A histidine between two cysteines is the landmark of the site on this target, a glutaredoxin family protein from Gammaproteobacteria. The binder is a 115-residue nanobody, numbered sequentially rather than by an antibody scheme. All structures and binding effects here are computed, not measured.

Target: MTREREPSMTTRLIVYERLGCHLCEDMVATLAEWREELDIAIERVDVDRSKELAQRYGLRVPVLVCGDREICHFFLDLEALREVLNESESRKR

Starting nanobody: EVQLVESGGGLVQTGDSLRLSCAASGSLARFPLVAWFRQAPGKQRELVARVDNRGRADYADFAKVRFTISRDTAKQTVYLQMSSLRPEDTAVYYCAVFSPLSEYWGQGTQVTVSS

This is the structural model for those sequences.
Amino acid sequence: MTREREPSMTTRLIVYERLGCHLCEDMVATLAEWREELDIAIERVDVDRSKELAQRYGLRVPVLVCGDREICHFFLDLEALREVLNESESRKR
Amino acid sequence: EVQLVESGGGLVQTGDSLRLSCAASGSLARFPLVAWFRQAPGKQRELVARVDNRGRADYADFAKVRFTISRDTAKQTVYLQMSSLRPEDTAVYYCAVFSPLSEYWGQGTQVTVSS
Repeated sequence: MTREREPSMTTRLIVYERLGCHLCEDMVATLAEWREELDIAIERVDVDRSKELAQRYGLRVPVLVCGDREICHFFLDLEALREVLNESESRKR
Repeated sequence: EVQLVESGGGLVQTGDSLRLSCAASGSLARFPLVAWFRQAPGKQRELVARVDNRGRADYADFAKVRFTISRDTAKQTVYLQMSSLRPEDTAVYYCAVFSPLSEYWGQGTQVTVSS
């Protein structure tokens, strides 16, 4: 039996966002276009549902995060994202 | 590197209008996002308005009806038109510009609204 293909091989990303945020919608839409090619899963988290999240991310939405690592904010940085994904890929090898 | 200089602040009365200007020392075309923030004494800095290079603007709730952000890339200037000013709008107003690689802030202009 070879290694199973499970959700753990898909890189999970979080987009911290706010309702009515144009840049947030842009980042999510672009990530969705690349979802299958990059093998990523996107979780959207509304910062206004938590005082802690609003304090940490609220002036900077959208914020793209993998684990505890911020990848970028305001604008999708595909180079930074690819670097994070390549690090994840190297770990799997 | 870009320098930003805000102007147009001052002392005004409740109900007055005021237009803030933010002159950039370089091309604003390199910055897809421009914004105004404000900070009153003893309070945290807060977003007033931001506008992207497609003309889409986000406003804080207190600003949605009374304030308008715009940018004039030909003049390298960002504007904030404020109307129906209230004492609660008293703050230092900061202009900021953002790109994927950089952000720059002005030093601020004081707006004081008397009752």

At the start, binder R56 lies against that histidine, H22. Binder P32, L33, F98 and P100 cover a hydrophobic patch formed by target L23, F74 and F75. Binder L47 rests on target L59, and binder R50 hydrogen-bonds to the backbone of target V61. Substitutions are always in the binder, and the parent is the best design so far.

## Mutant 1: D58M

D58M is predicted to be strongly affinity-reducing. The CDR2 aspartate only grazes target G20 and H22, yet the methionine mutant has no reliable pose. Such light contacts do not explain the loss.

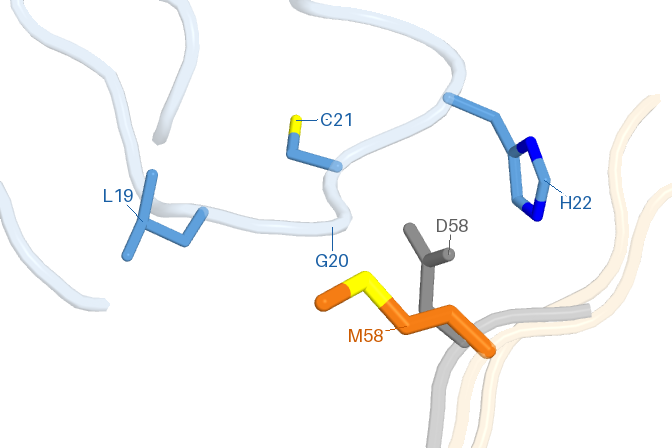
D58M overlaid on the parent's pose near target G20, C21 and H22, with the old side chain gray, the new one orange and target residues blue. The close-ups each come from a single predicted structure, whose polar contacts are dashed; the discussion ignores those that don't recur across predictions.

## Mutant 2: A57T

Once A57T is made, the modelled interaction stays about the same. This CDR2 position goes from no steady contact to brushing target H22, apparently too little to matter.

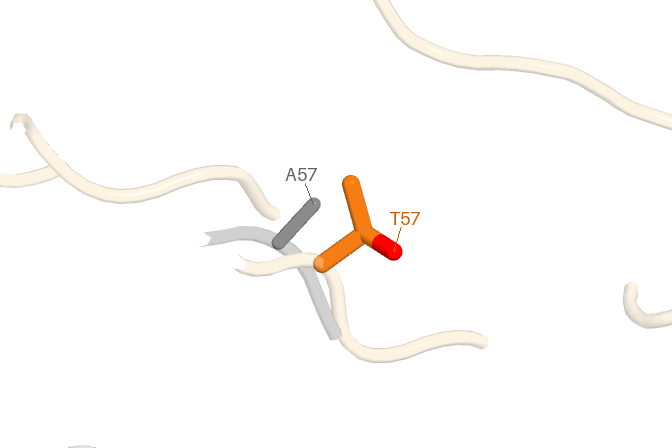
A57T, with no target residue close enough to draw.

## Mutant 3: L33H and F98M

For L33H with F98M, the predicted binding call is much weaker, with no dependable pose. In the parent, L33 in CDR1 sits on target L23 and F74, and F98 in CDR3 also meets F74. A polar histidine and the loss of an aromatic ring could each spoil this hydrophobic fit.

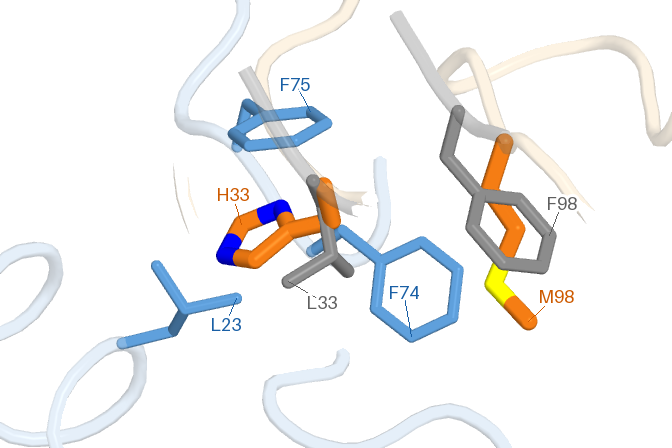
L33H and F98M on the parent's pose, beside target L23, F74 and F75.

## Mutant 4: R56S

R56S is predicted to be strongly affinity-enhancing. The CDR2 arginine leans on target H22, whereas serine just skims target G20, and binder R50 gains a hydrogen bond to the backbone of target L59. A shorter side chain probably lets the loop settle better. This mutant becomes the parent.

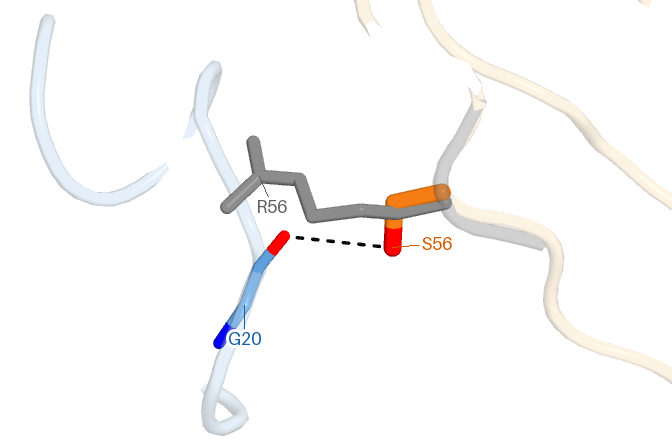
R56S near target G20, with the old binder overlaid on the new pose.

## Mutant 5: S56G and P100I

With S56G and P100I, the computed interaction is roughly preserved. The light touch at position 56 shifts from target G20 to H22, and isoleucine in CDR3 covers target F75 as proline does. Binder R54 gains a salt bridge to target D26 and binder D58 meets target L59, without net benefit. The parent stays.

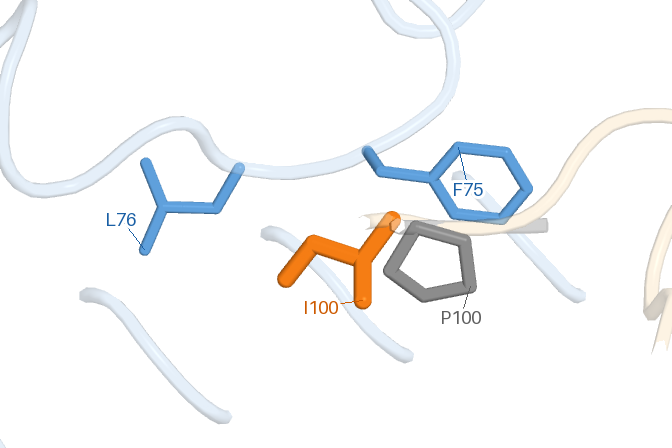
P100I beside target F75 and L76.

## Mutant 6: R54M and D58N

The predicted call for R54M with D58N is weaker binding. Methionine keeps the arginine's contact with target H22. Asparagine, however, gives up the salt bridge that D58 makes to target R18 in this parent, and only grazes R18 and L59. Both CDR2 substitutions remove a charge, and either could be responsible.

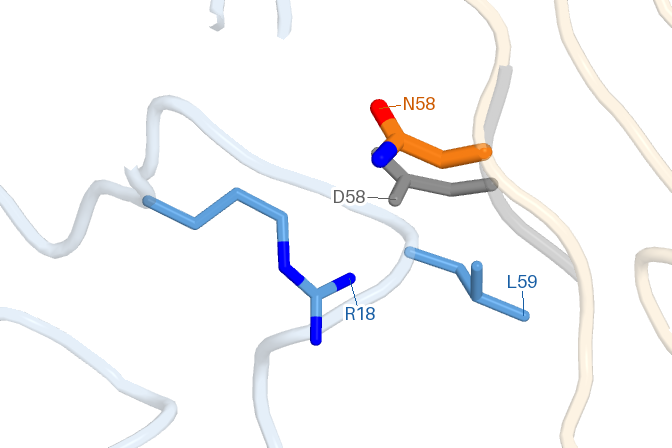
D58N near target R18 and L59.

## Mutant 7: V34A

V34A is predicted to be affinity-neutral. Neither side chain at this CDR1 position makes steady contact with the target, and the parent is unchanged.

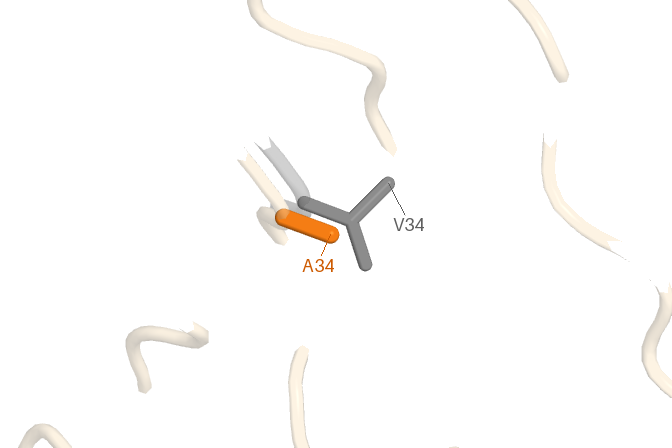
V34A, with no target residue within drawing range.

## Mutant 8: R54E

Once R54E is made, the modelled interaction is undermined. Glutamate still lies against target H22, so charge is the likelier cause: it puts an acid near target E25 and D26, where arginine is complementary.

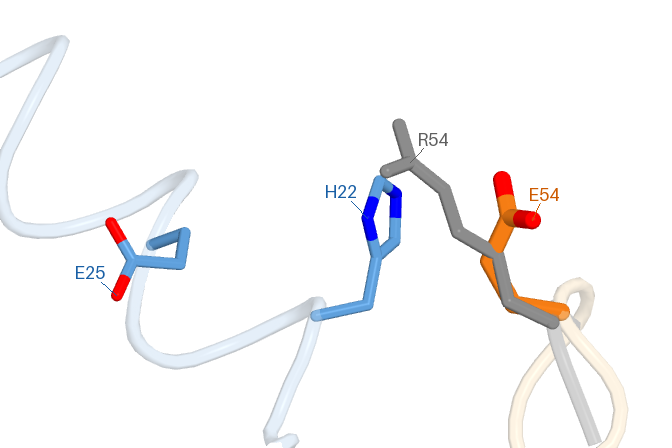
R54E beside target H22 and E25.

## Mutant 9: R50Y and Y59M

R50Y with Y59M draws a prediction of far weaker binding, and no pose is trustworthy. Binder R50 hydrogen-bonds to the backbone of target L59 and V61, while its CDR2 neighbor Y59 barely reaches target L59. Tyrosine is unlikely to reproduce the arginine's two bonds, though this pair cannot separate the effects.

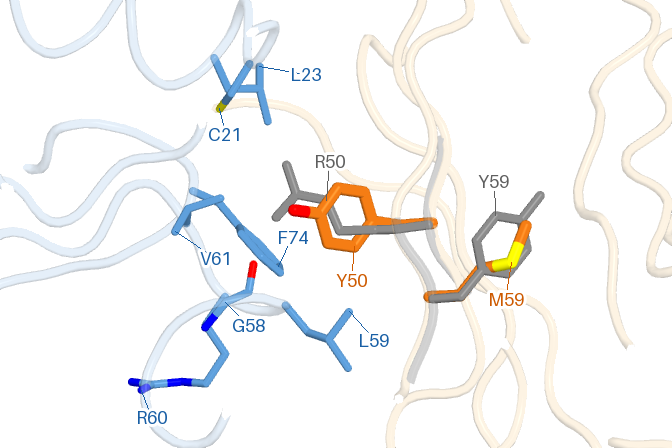
R50Y and Y59M on the parent's pose, near target L59, R60 and V61.

## Mutant 10: F31Y and A57T

F31Y with A57T is predicted to be affinity-enhancing. Neither position, in CDR1 and CDR2 respectively, touches the target steadily before or after. Binder R54 gains a salt bridge to target D26, and binder D58 settles on target L59. The same contacts bring no gain in mutant 5, so the cause is unclear. Both substitutions pass into the new parent.

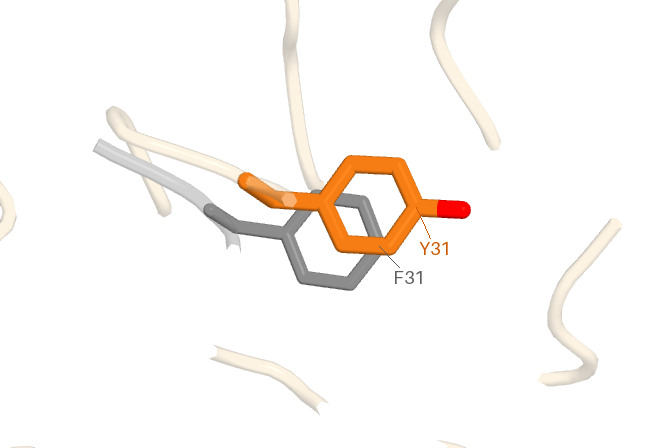
F31Y, with no target residue near enough to show.

## Mutant 11: L33I and F98L

Once L33I and F98L are made, the computed interaction is severely undermined and the pose becomes uncertain. Binder L33 covers target L23 and F74, and binder F98 now spans target F74 and F75. Both replacements are hydrophobic, which suggests that the patch also depends on shape or aromatic contact.

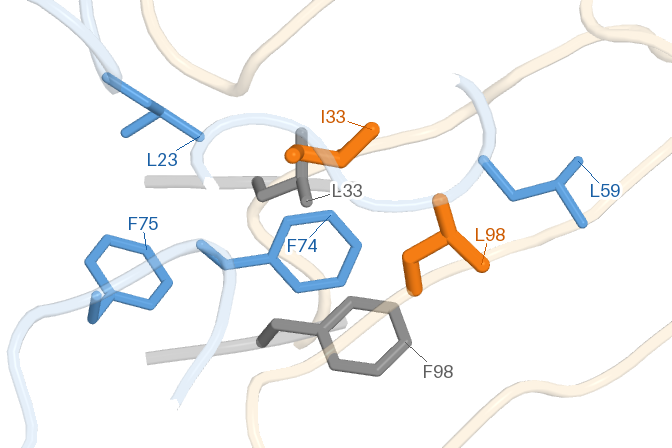
L33I and F98L beside target L23, F74 and F75.

## Mutant 12: L33K and Y59H

For L33K with Y59H, predicted binding falls sharply, with no reliable pose. Lysine brings a charge to where leucine meets target L23 and F74, which would be costly to bury. Binder Y59 only brushes target L59, but its replacement may contribute too.

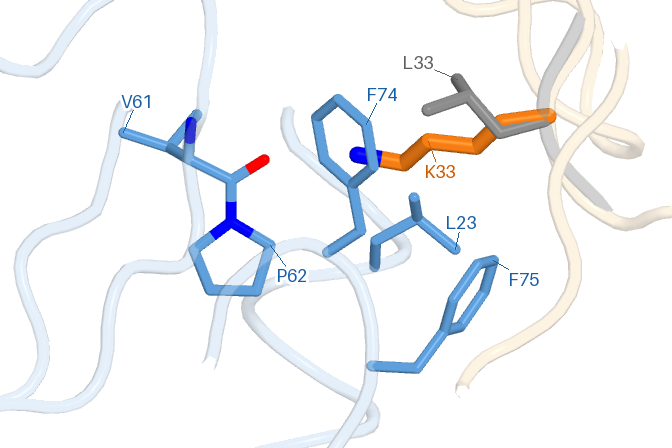
L33K on the parent's pose, near target L23, F74 and F75.

## Mutant 13: D52L and R54S

D52L with R54S is predicted to be strongly affinity-reducing, leaving no credible pose. In the parent, both CDR2 residues press against target H22. D52 hydrogen-bonds to it, while R54 bonds to its backbone and pairs with target D26. Leucine's side chain cannot hydrogen-bond and serine is short and uncharged, so this network is probably lost.

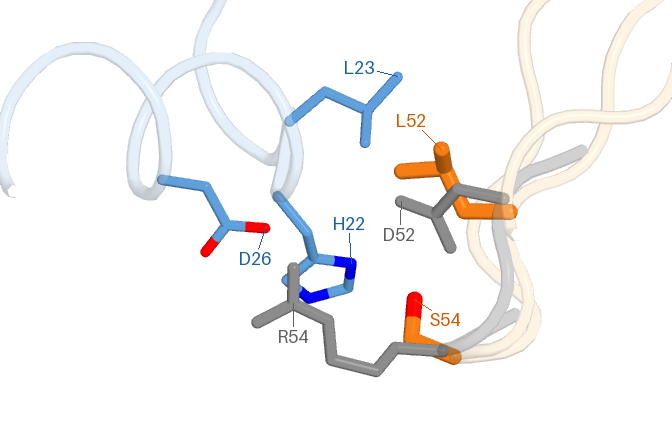
D52L and R54S on the parent's pose, beside target H22, L23 and D26.

## Mutant 14: D52N and D58E

With D52N and D58E, the modelled interaction is greatly weakened and no pose is dependable. Binder D52 bonds to target H22, and binder D58 pairs with target R18 while touching L59. The substitutions look conservative, but the lost charge at 52 or the longer acid at 58 may upset these pairings.

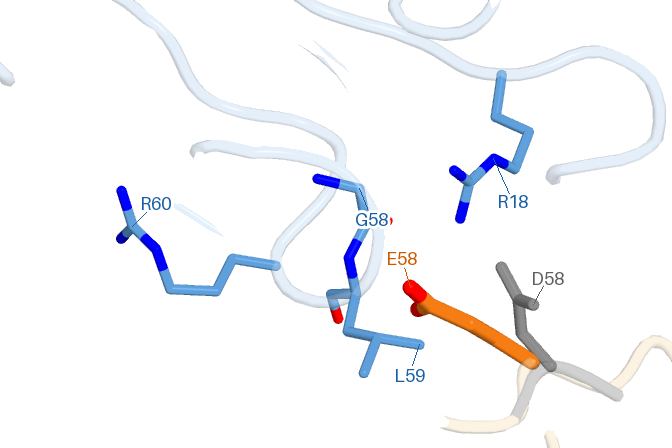
D58E on the parent's pose, near target R18, L59 and R60.

## Mutant 15: V34A and D58M

The predicted call for V34A with D58M is improved binding. Position 34 still makes no steady contact. Position 58 trades its salt bridge to target R18 and contact with L59 for packing against target R18, C21 and V61, a surface that suits a flexible nonpolar chain. V34A alone is neutral on an earlier parent, which hints that methionine matters. Yet D58M does badly in mutant 1, so its value seems to depend on the other substitutions, perhaps the room left by R56S. Both V34A and D58M are carried forward.

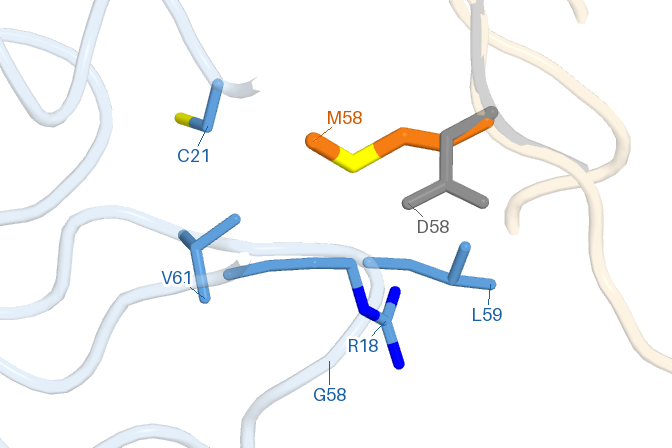
D58M beside target R18, C21 and V61.

## Mutant 16: S99R

S99R is predicted to be affinity-neutral. Serine and arginine at this CDR3 position both just skim target F75. Binder L101 gains a contact with target D77, to no evident advantage, and the parent stays.

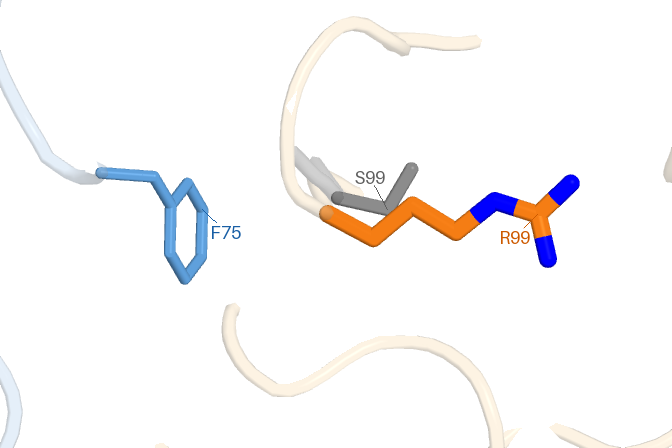
S99R near target F75.

## Mutant 17: R50Q

Once R50Q is made, the computed interaction is badly undermined, with no reliable pose. This isolates the arginine that bonds to the backbone of target L59 and V61. Glutamine can donate hydrogen bonds but, like tyrosine, lacks the guanidinium group that probably bridges the two.

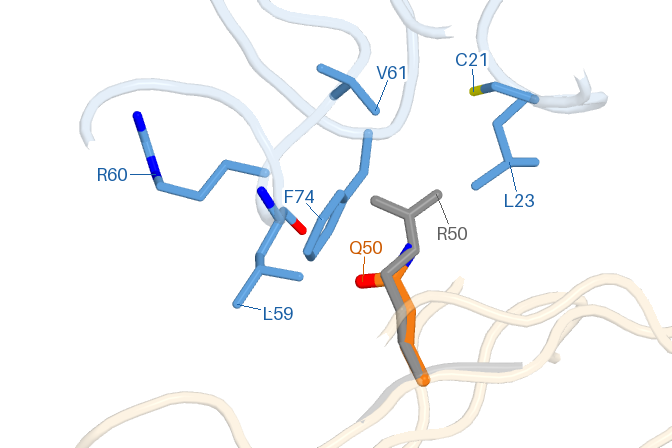
R50Q on the parent's pose, near target L59, R60 and V61.

## The resulting design

The best design overall is mutant 15, carrying F31Y, V34A, R56S, A57T and D58M. It has a confidently modelled interface and is predicted to bind far better than the start.

Final nanobody: EVQLVESGGGLVQTGDSLRLSCAASGSLARYPLAAWFRQAPGKQRELVARVDNRGSTMYADFAKVRFTISRDTAKQTVYLQMSSLRPEDTAVYYCAVFSPLSEYWGQGTQVTVSS

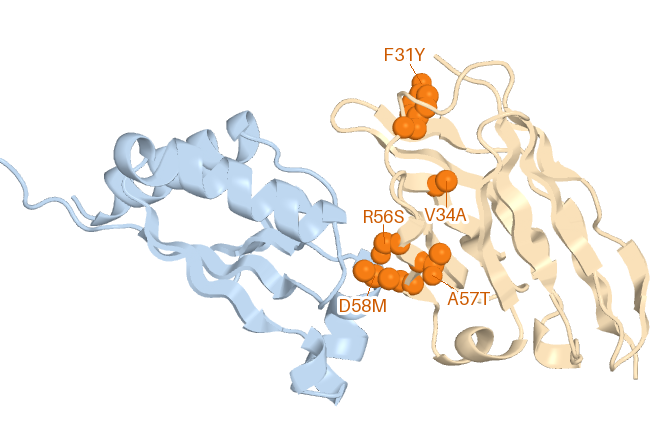
The final complex, with the target pale blue, the binder pale orange and side chains that differ from the start as orange spheres.

## What the target wants

The predictions favor arginine at binder position 50, bonding to the backbone of target L59 and V61, with binder L47 resting on target L59. Around target H22, they favor aspartate at 52 and arginine at 54, which also reaches target D26. Position 56 does best small, and the final serine hydrogen-bonds to the backbone of target G20. In that setting, with alanine at 34, methionine at 58 fits against target R18, C21 and V61.

Over target L23, F74 and F75, the predictions favor binder L33 and F98, flanked by P32 and a nonpolar residue at 100. Positions 34, 57 and 99 tolerate the substitutions tried.

They disfavor replacing binder R50, an acid at 54 and arginine at 56. Every mutant that alters binder L33, D52 or F98 also fares far worse, even with conservative substitutions, although these positions are only tested in pairs.